Mutational analysis of a minibinder against a CobQ/CobB/MinD/ParA domain protein

The target was a bacterial CobQ/CobB/MinD/ParA nucleotide binding domain-containing protein.

Target sequence: MKTILVCNQKGGVGKSLVADEIAFSFERSGIPTSFYDLDAQGGTLHKTREVDGAEVAVVDTPGALQEALADWLKEADVVVIPTRTTSRDIEPLMRMRKAVFKHSRAKIVYVMNGWNRFKASRDFMEWFGGLAGDQTVVMLPQSEAFVQAGAGEQSVVEYDRRGKAAKATLSMVNTVREIAGFPAE

Starting binder sequence: MKKRYVKEAAGFKLEVVAQLSDPERGIVVVVIYTGDDVIRLVFRYNPETGEMEAQSISPPYPIEGLPDEEIIEVAKELLEKFKKAIEEAQ

A model of the two together, with the target as the first chain:
């Protein structure tokens, strides 16, 4: 079984959205998937559900750095780090990255959530682009489609399959799947 | 080390920013902005061939009417400027 850990200690970075979309992707392929909603304040559409014979587990982690988070990091096969792209996101991202490097041997996927064409996002990308190097970075656009899909309790892929948000989400989840050793959908 | 330029390709205005991310490993990151889109490419210097090789493009096929091959070629135009610095670091 592969474990995909979705983590960042800062709130409002899209952790729940990213966790849900990864789980939806595996479910669309009929892959037996367990989900763990470990953030008591989390807003995931998926509830904790252990599936017999699960090939993958998607874990929406607590927001704080705790001993439990370190244990999850040690067991993770893939660590997904969603972040917004503002100056306020820099320090939390650096702190999360350091914790992952310290505790995990997992492959890392950074998700730049809510990217837009304006200066703050561009400055963040320029700063982080130099830092991340050949580490995996994917981008999700700022889009109302994510809000509307959430209101309908569904994946953005089902909500608006041909839209920009859905295409970006498919790219993100296929990147995570491939790193975890699953074929792209 | 950063290099910037603007290029028009197939009717698109591309704002290209290339950064030498890791001189010792020969990693260059290229970010391209066009309209509301952003594209991230990673290149690695191959010391056996002397060429910069595309490792990834994210997202793949980001723009209708502009194939990945053309986006990679646009990014490559800046990469010659980084080879000397990489070779000196290796």
């Amino acid at each position: 079984m592969k474990t995909i850990l979705v983590c960042n200690q800062k709130g409002g970075v899209g952790k729940s959205l990213v966790a849900d979309e990864i789980a939806f992707s595996f479910e669309r392929s009929g892959i037996p998937t367990s989900f763990y909603d470990l953030d008591a304040q989390g807003g995931t559409l998926h509830k904790t559900r252990e599936v017999d014979g699960a090939e993958v587990a998607v874990v929406d982690t607590p927001g704080a750095l705790q001993e439990a988070l370190a244990d999850w990091l040690k067991e993770a096969d893939v660590v997904v780090i969603p972040t917004r792209t503002t100056s306020r996101d820099i320090e939390p991202l650096m702190r999360m990255r350091k914790a992952v490097f310290k505790h995990s041997r997992a492959k890392i996927v950074y998700v730049m959530n809510g990217w837009n064409r304006f200066k703050a996002s561009r400055d963040f990308m320029e700063w982080f682009g130099g830092l991340a190097g050949d580490q995996t970075v994917v981008m999700l656009p700022q889009s109302e489609a994510f809000v509307q899909a959430g209101a309908g309790e569904q994946s953005v892929v089902e909500y608006d399959r041909r839209g920009k948000a859905a295409k970006a989400t498919l790219s993100m989840v296929n990147t995570v799947r491939e790193i975890a050793g699953f074929p792209a959908e | 080390m950063k290099k910037r330029y603007v290029k028009e390709a197939a009717g698109f205005k591309l704002e290209v920013v290339a950064q030498l991310s890791d001189p010792e490993r020969g990693i260059v990151v290229v970010v391209i902005y066009t309209g509301d889109d952003v594209i991230r490419l990673v290149f690695r210097y191959n010391p056996e061939t002397g060429e910069m090789e595309a490792q990834s493009i994210s997202p793949p096929y980001p723009i209708e009417g502009l194939p990945d091959e053309e986006i990679i070629e646009v990014a490559k135009e800046l990469l010659e400027k980084f080879k000397k610095a990489i070779e000196e670091a290796q």

All structures and binding outcomes described here were predicted by computer, and none was measured.

Round 1. The binder mutation p.Pro59Leu was predicted to strengthen binding, and the variant became the parent, the design on which further mutations were made and judged. The loop proline had grazed target Met139 and Ser171, and leucine only brushed Ser171. Elsewhere, binder Tyr61 settled against target Lys164, which lost its salt bridge to binder Asp37, and binder Tyr33 gained a hydrogen bond to the backbone of target Arg122. The benefit may therefore have been indirect, with removal of the rigid proline letting the loop adjust.

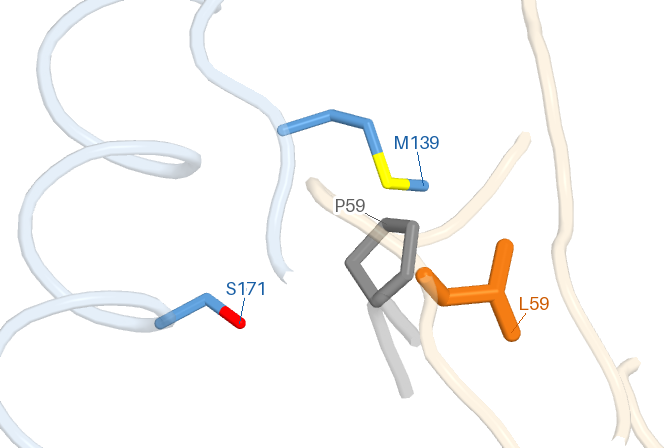
The p.Pro59Leu site, with the old side chain in gray, the new one in orange, and target Met139 and Ser171 in blue. Dashes in these pictures mark polar contacts in a single prediction; the description keeps to bonds found in a majority of the models.

Round 2. With p.Ser21Ala, computed binding was essentially unchanged, and the parent was kept. Serine, on the binder's second strand, had hydrogen-bonded to the backbone of Gly130 in a target helix. Alanine lacked the hydroxyl but rested against the same glycine, suggesting that the bond was dispensable.

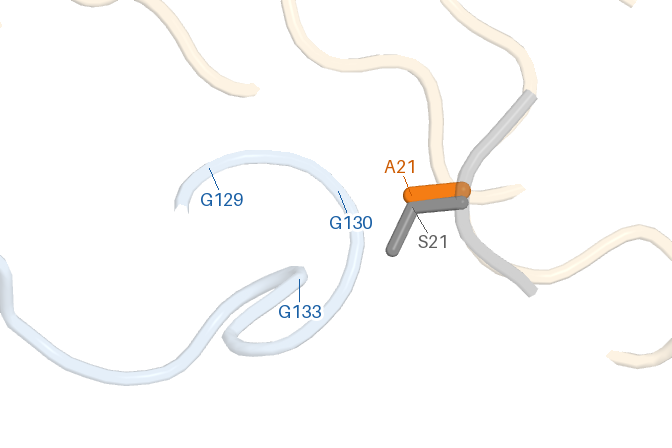
Binder p.Ser21Ala beside target Gly129, Gly130 and Gly133.

Round 3. Computed binding went down sharply with p.Arg40Ala, which was not retained. From the fourth strand, the arginine had hydrogen-bonded to the backbone of target Gly133 and lain against target Val137. The variant could not be placed reliably on the target, probably because a methyl group offered neither the reach nor the hydrogen-bond donors to anchor it there.

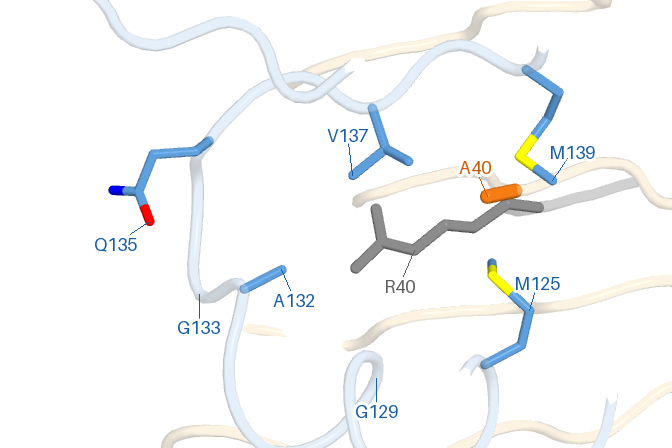
Binder p.Arg40Ala among target residues including Gly129, Gly133, Gln135 and Val137.

Round 4. The p.Lys2Ile variant ranked about level with the parent and did not replace it. A salt bridge from the first strand to target Glu126 gave way to a glancing contact. Binder Arg4 also paired with that glutamate, which may have made the lysine's charge redundant.

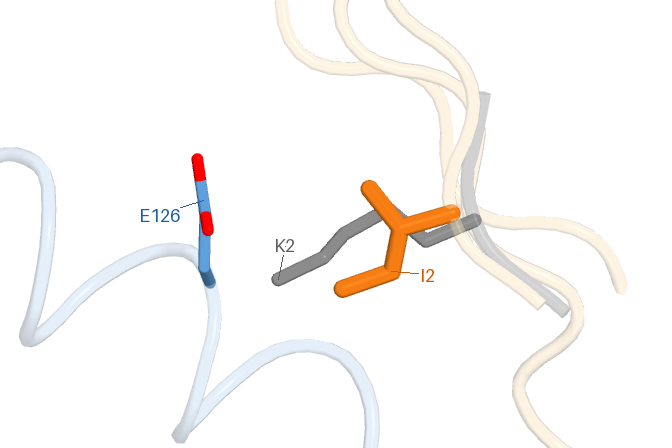
Binder p.Lys2Ile next to target Glu126.

Round 5. The pair p.Val17Asn + p.Tyr61Asp was predicted to diminish binding greatly and was discarded. In the parent, Val17 on the second strand had leaned on target Glu126, and Tyr61 in a loop had covered target Pro141 and Lys164. No dependable arrangement of the variant complex emerged. Both mutations traded packing surface for a small polar group, but their effects could not be separated.

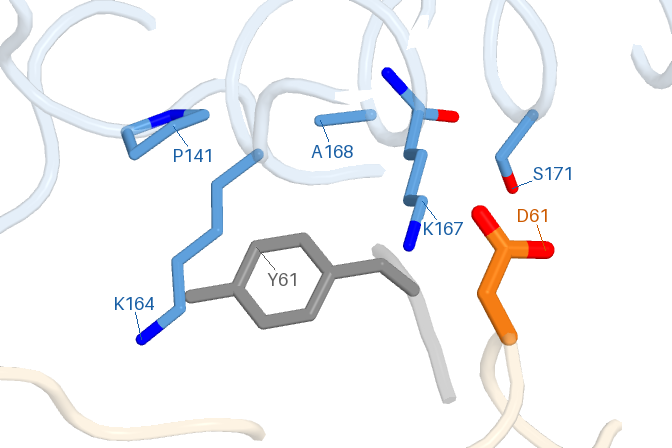
Binder p.Tyr61Asp, laid onto the parent's pose, near target Pro141, Lys164 and Lys167.

Round 6. The modelled interaction got weaker with p.Tyr33Val + p.Arg40Met, so the parent stood. On the third strand, valine still touched target Arg122 but lost the tyrosine's hydrogen bond to that residue's backbone and its contact with target Trp115. Methionine lay against target Met112, Met125, Gly129 and Val137, but could not reproduce the arginine's hydrogen bond. The binder shifted, and its Arg4 and Glu15 lost their salt bridges to target Glu126 and Arg122, although its Asp37 regained one to target Lys164. The new contacts apparently did not make up for those lost.

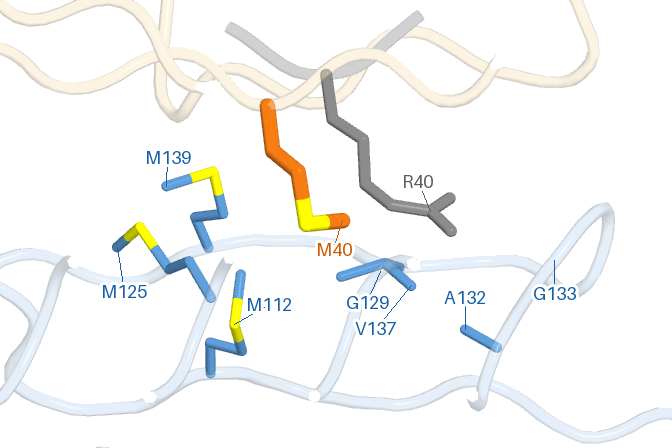
Binder p.Arg40Met with target residues including Met112, Met125, Gly129 and Val137.

Round 7. The p.Ser21Leu variant ranked far worse and was dropped. Leucine replaced the serine's hydrogen bond with packing against target Gly129, Gly130 and Gly133, while binder Val29 lost contact with target Gly129 and Gly133. Glycines leave a surface that can be approached very closely. Since alanine had been tolerated, the likely problem was bulk holding the binder's sheet away from this patch.

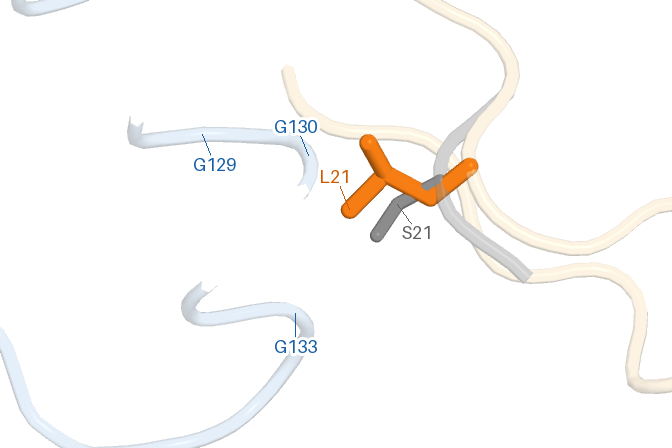
Binder p.Ser21Leu facing target Gly129, Gly130 and Gly133.

Round 8. Combining p.Ile27Ala + p.Arg40Ala was predicted to weaken binding severely, and neither mutation was kept. Binder Ile27, on the third strand, had rested on target Gly133 and Asp134, in the loop that binder Arg40 also engaged. With both side chains shortened, the binder's placement became uncertain. Because p.Arg40Ala had been very damaging alone, the round said little about the isoleucine.

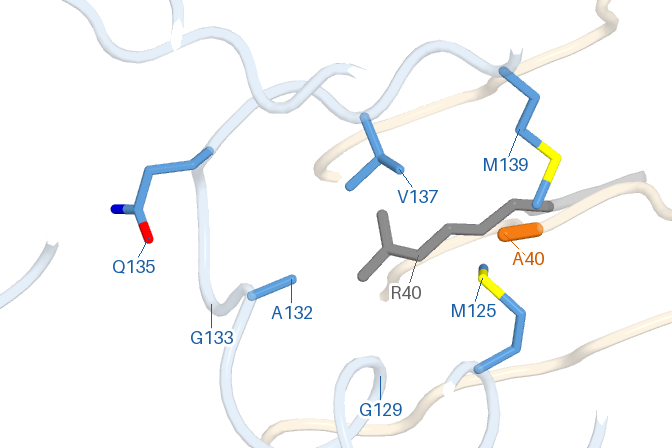
The binder's p.Arg40Ala site, with target residues including Met125, Gly133 and Val137.

Round 9. Computed binding went down steeply with p.Ser21Met + p.Arg40Leu, leaving the parent in place. Binder Met21 contacted target Trp127 and Gly130, and binder Leu40 contacted target Met125, Gly129 and Val137, but both positions lost their hydrogen bonds to the target backbone. Binder Arg25 and Ile27 also let go of the target loop around Asp134. Earlier rounds made both the added bulk and the missing arginine plausible causes.

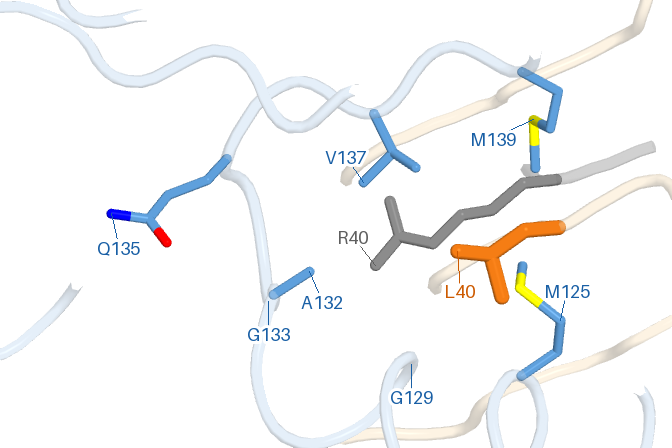
Binder p.Arg40Leu amid target residues including Met125, Gly129 and Val137.

Round 10. The mutation p.Pro60Met was predicted to boost binding and was carried forward alongside p.Pro59Leu. Whereas the loop proline had packed only against target Met139, methionine also reached target Trp115 and Pro141. A long, flexible, nonpolar side chain probably suited this hydrophobic patch. Binder Tyr33 additionally gained packing and a hydrogen bond with target Glu126, and binder Arg40 came to lie against target Gly129.

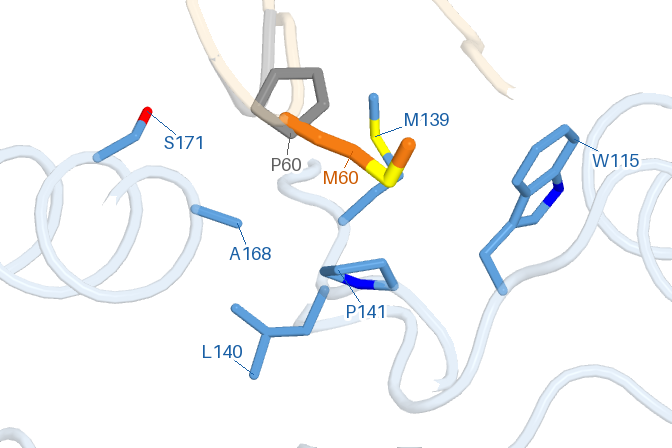
Binder p.Pro60Met near target residues including Trp115, Met139 and Pro141.

Round 11. Against the new parent, p.Val38Asn ranked worse and was set aside. On the fourth strand, asparagine touched the same target residues as valine had: Trp115, Met125 and Met139. The cost probably came from placing a polar amide among nonpolar groups that could not replace its hydrogen bonds to water. Binder Tyr33 also lost its contacts with target Glu126.

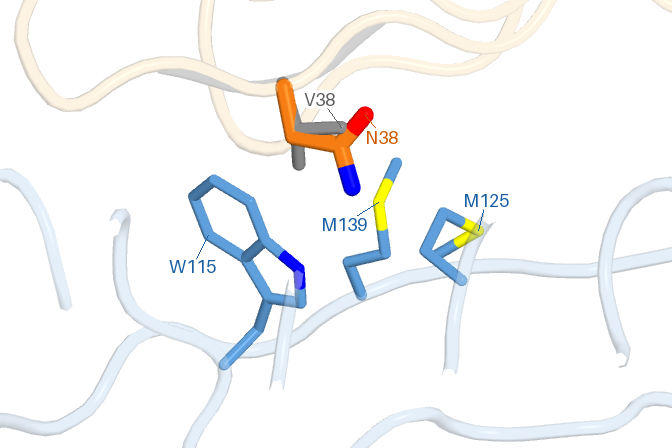
Binder p.Val38Asn with target Trp115, Met125 and Met139.

Round 12. The modelled interaction became much weaker with p.Glu15Arg + p.Arg40Pro, and the pair was rejected. In the parent, Glu15 on the second strand had formed a salt bridge with target Arg122, while Arg40 had hydrogen-bonded to the backbone of target Gly129, Gly133 and Gln135. The variant had no reliable bound position. One mutation would have brought like charges together, and the other removed the hydrogen-bond donors and put proline in a strand, so either could have contributed.

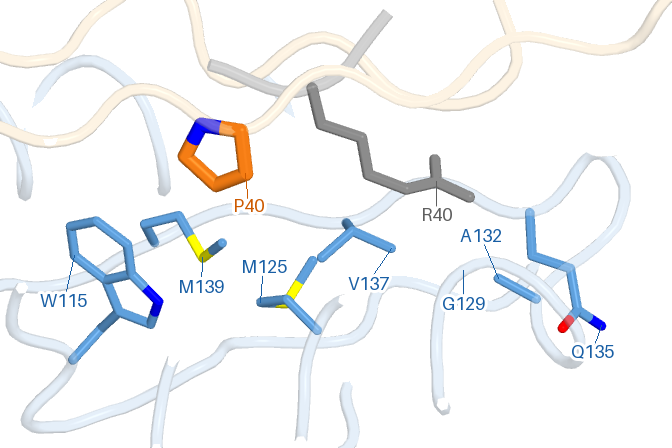
Binder p.Arg40Pro among target residues including Gly129, Gln135 and Val137.

Round 13. Computed binding held about steady with p.Arg40Lys, and the parent retained arginine. Lysine kept the hydrogen bond to the backbone of target Gly133, though not those to Gly129 and Gln135, and lay against target Met125, Gly129 and Val137. A long aliphatic stem ending in a positively charged donor thus appeared sufficient.

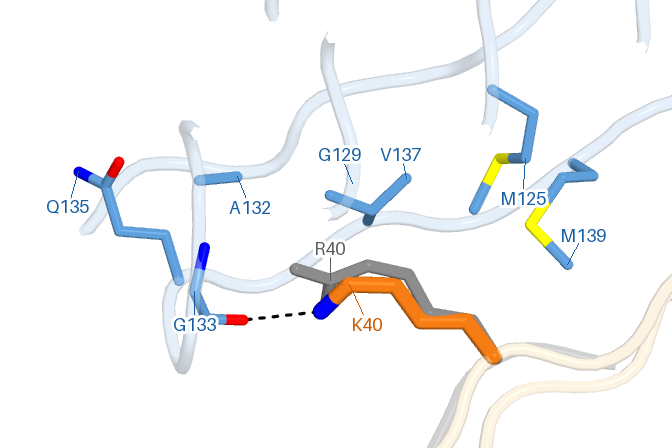
Binder p.Arg40Lys beside target residues including Met125, Gly129, Gly133 and Val137.

Round 14. With p.Tyr33Phe + p.Leu79Ala, computed binding went up, and both mutations entered the parent. Phenylalanine kept the tyrosine's packing against target Trp115 and Arg122 and added target Met125, while giving up the hydrogen bond to the Arg122 backbone and the contacts with target Glu126. Binder position 79, in the first helix, made no persistent target contact before or after. A wholly nonpolar ring may have fitted the hydrophobic patch better, but neither mutation was tested alone, and an indirect effect from the helix remained possible.

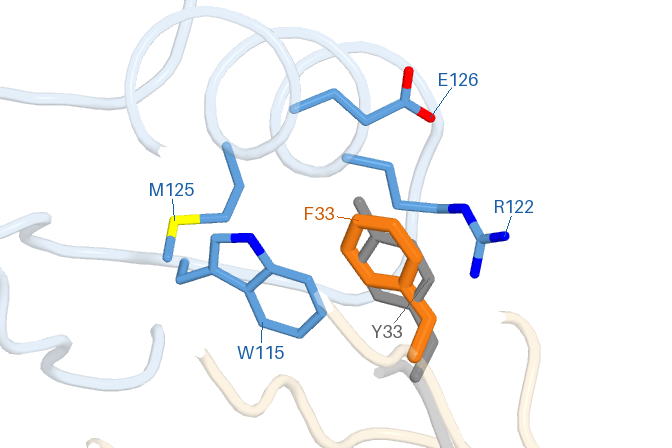
Binder p.Tyr33Phe with target Trp115, Arg122, Met125 and Glu126.

Round 15. The mutation p.Glu15Asp made little difference to predicted binding and was not adopted. Although shorter than glutamate, aspartate preserved the salt bridge to target Arg122, suggesting that charge mattered more here than exact length.

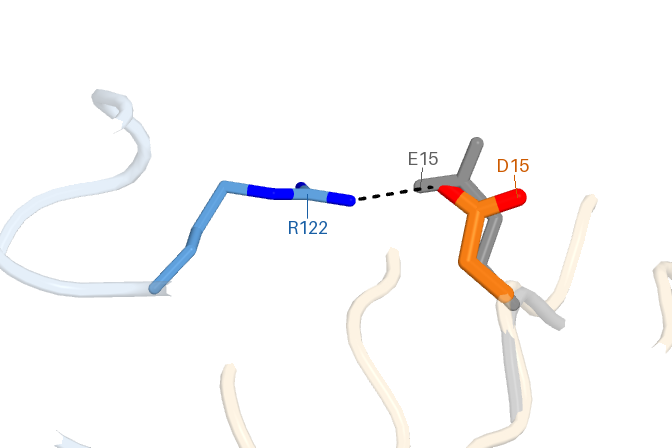
Binder p.Glu15Asp opposite target Arg122.

Round 16. Made again in the current parent, p.Ser21Ala ranked about the same, and serine stayed. The serine by now hydrogen-bonded to the backbone of both target Gly130 and Gly133, which alanine merely skimmed. As in round 2, small size seemed to matter more than the hydroxyl.

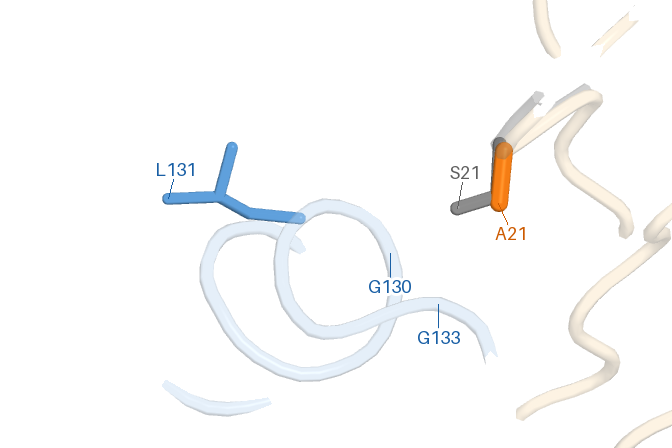
Binder p.Ser21Ala near target Gly130, Leu131 and Gly133.

The best design overall came from round 14 and carried p.Tyr33Phe + p.Pro59Leu + p.Pro60Met + p.Leu79Ala. It ranked far better than the starting binder, and its interface was predicted with confidence.

Final binder sequence: MKKRYVKEAAGFKLEVVAQLSDPERGIVVVVIFTGDDVIRLVFRYNPETGEMEAQSISLMYPIEGLPDEEIIEVAKELAEKFKKAIEEAQ

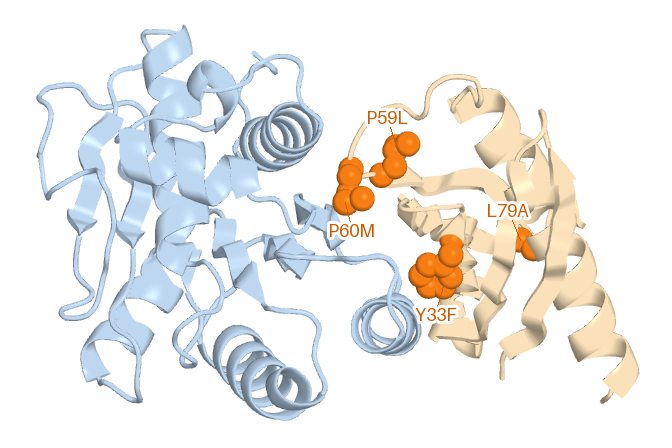
The whole final complex, with the target in pale blue, the binder in pale orange, and side chains that differ from the start as orange spheres.

Taken together, the predictions favored a binder whose sheet lay close to the target's glycine-rich helix end and the loop after it. Binder position 40 called for a long, positively charged donor, arginine or lysine, to reach the backbone of target Gly133, and position 21 called for a small residue, serine or alanine. Over target Trp115, Met125, Met139 and Pro141, the favored binder side chains were nonpolar: valine at 38, methionine at 60 and, with less certain credit, phenylalanine at 33. Leucine was preferred to proline at binder position 59. At the edges, either acidic residue at binder position 15 paired with target Arg122, and binder Tyr61 rested on target Lys164 and Lys167, although the need for these contacts was not isolated.

The predictions argued against bulk at binder position 21, a polar amide at 38 and truncation at 40. Every variant without a positive charge at 40 ranked worse, even where it made new hydrophobic contacts. Charge reversal at 15, valine at 33 and small polar residues at 17 and 61 also warranted caution, though each was seen only alongside another mutation.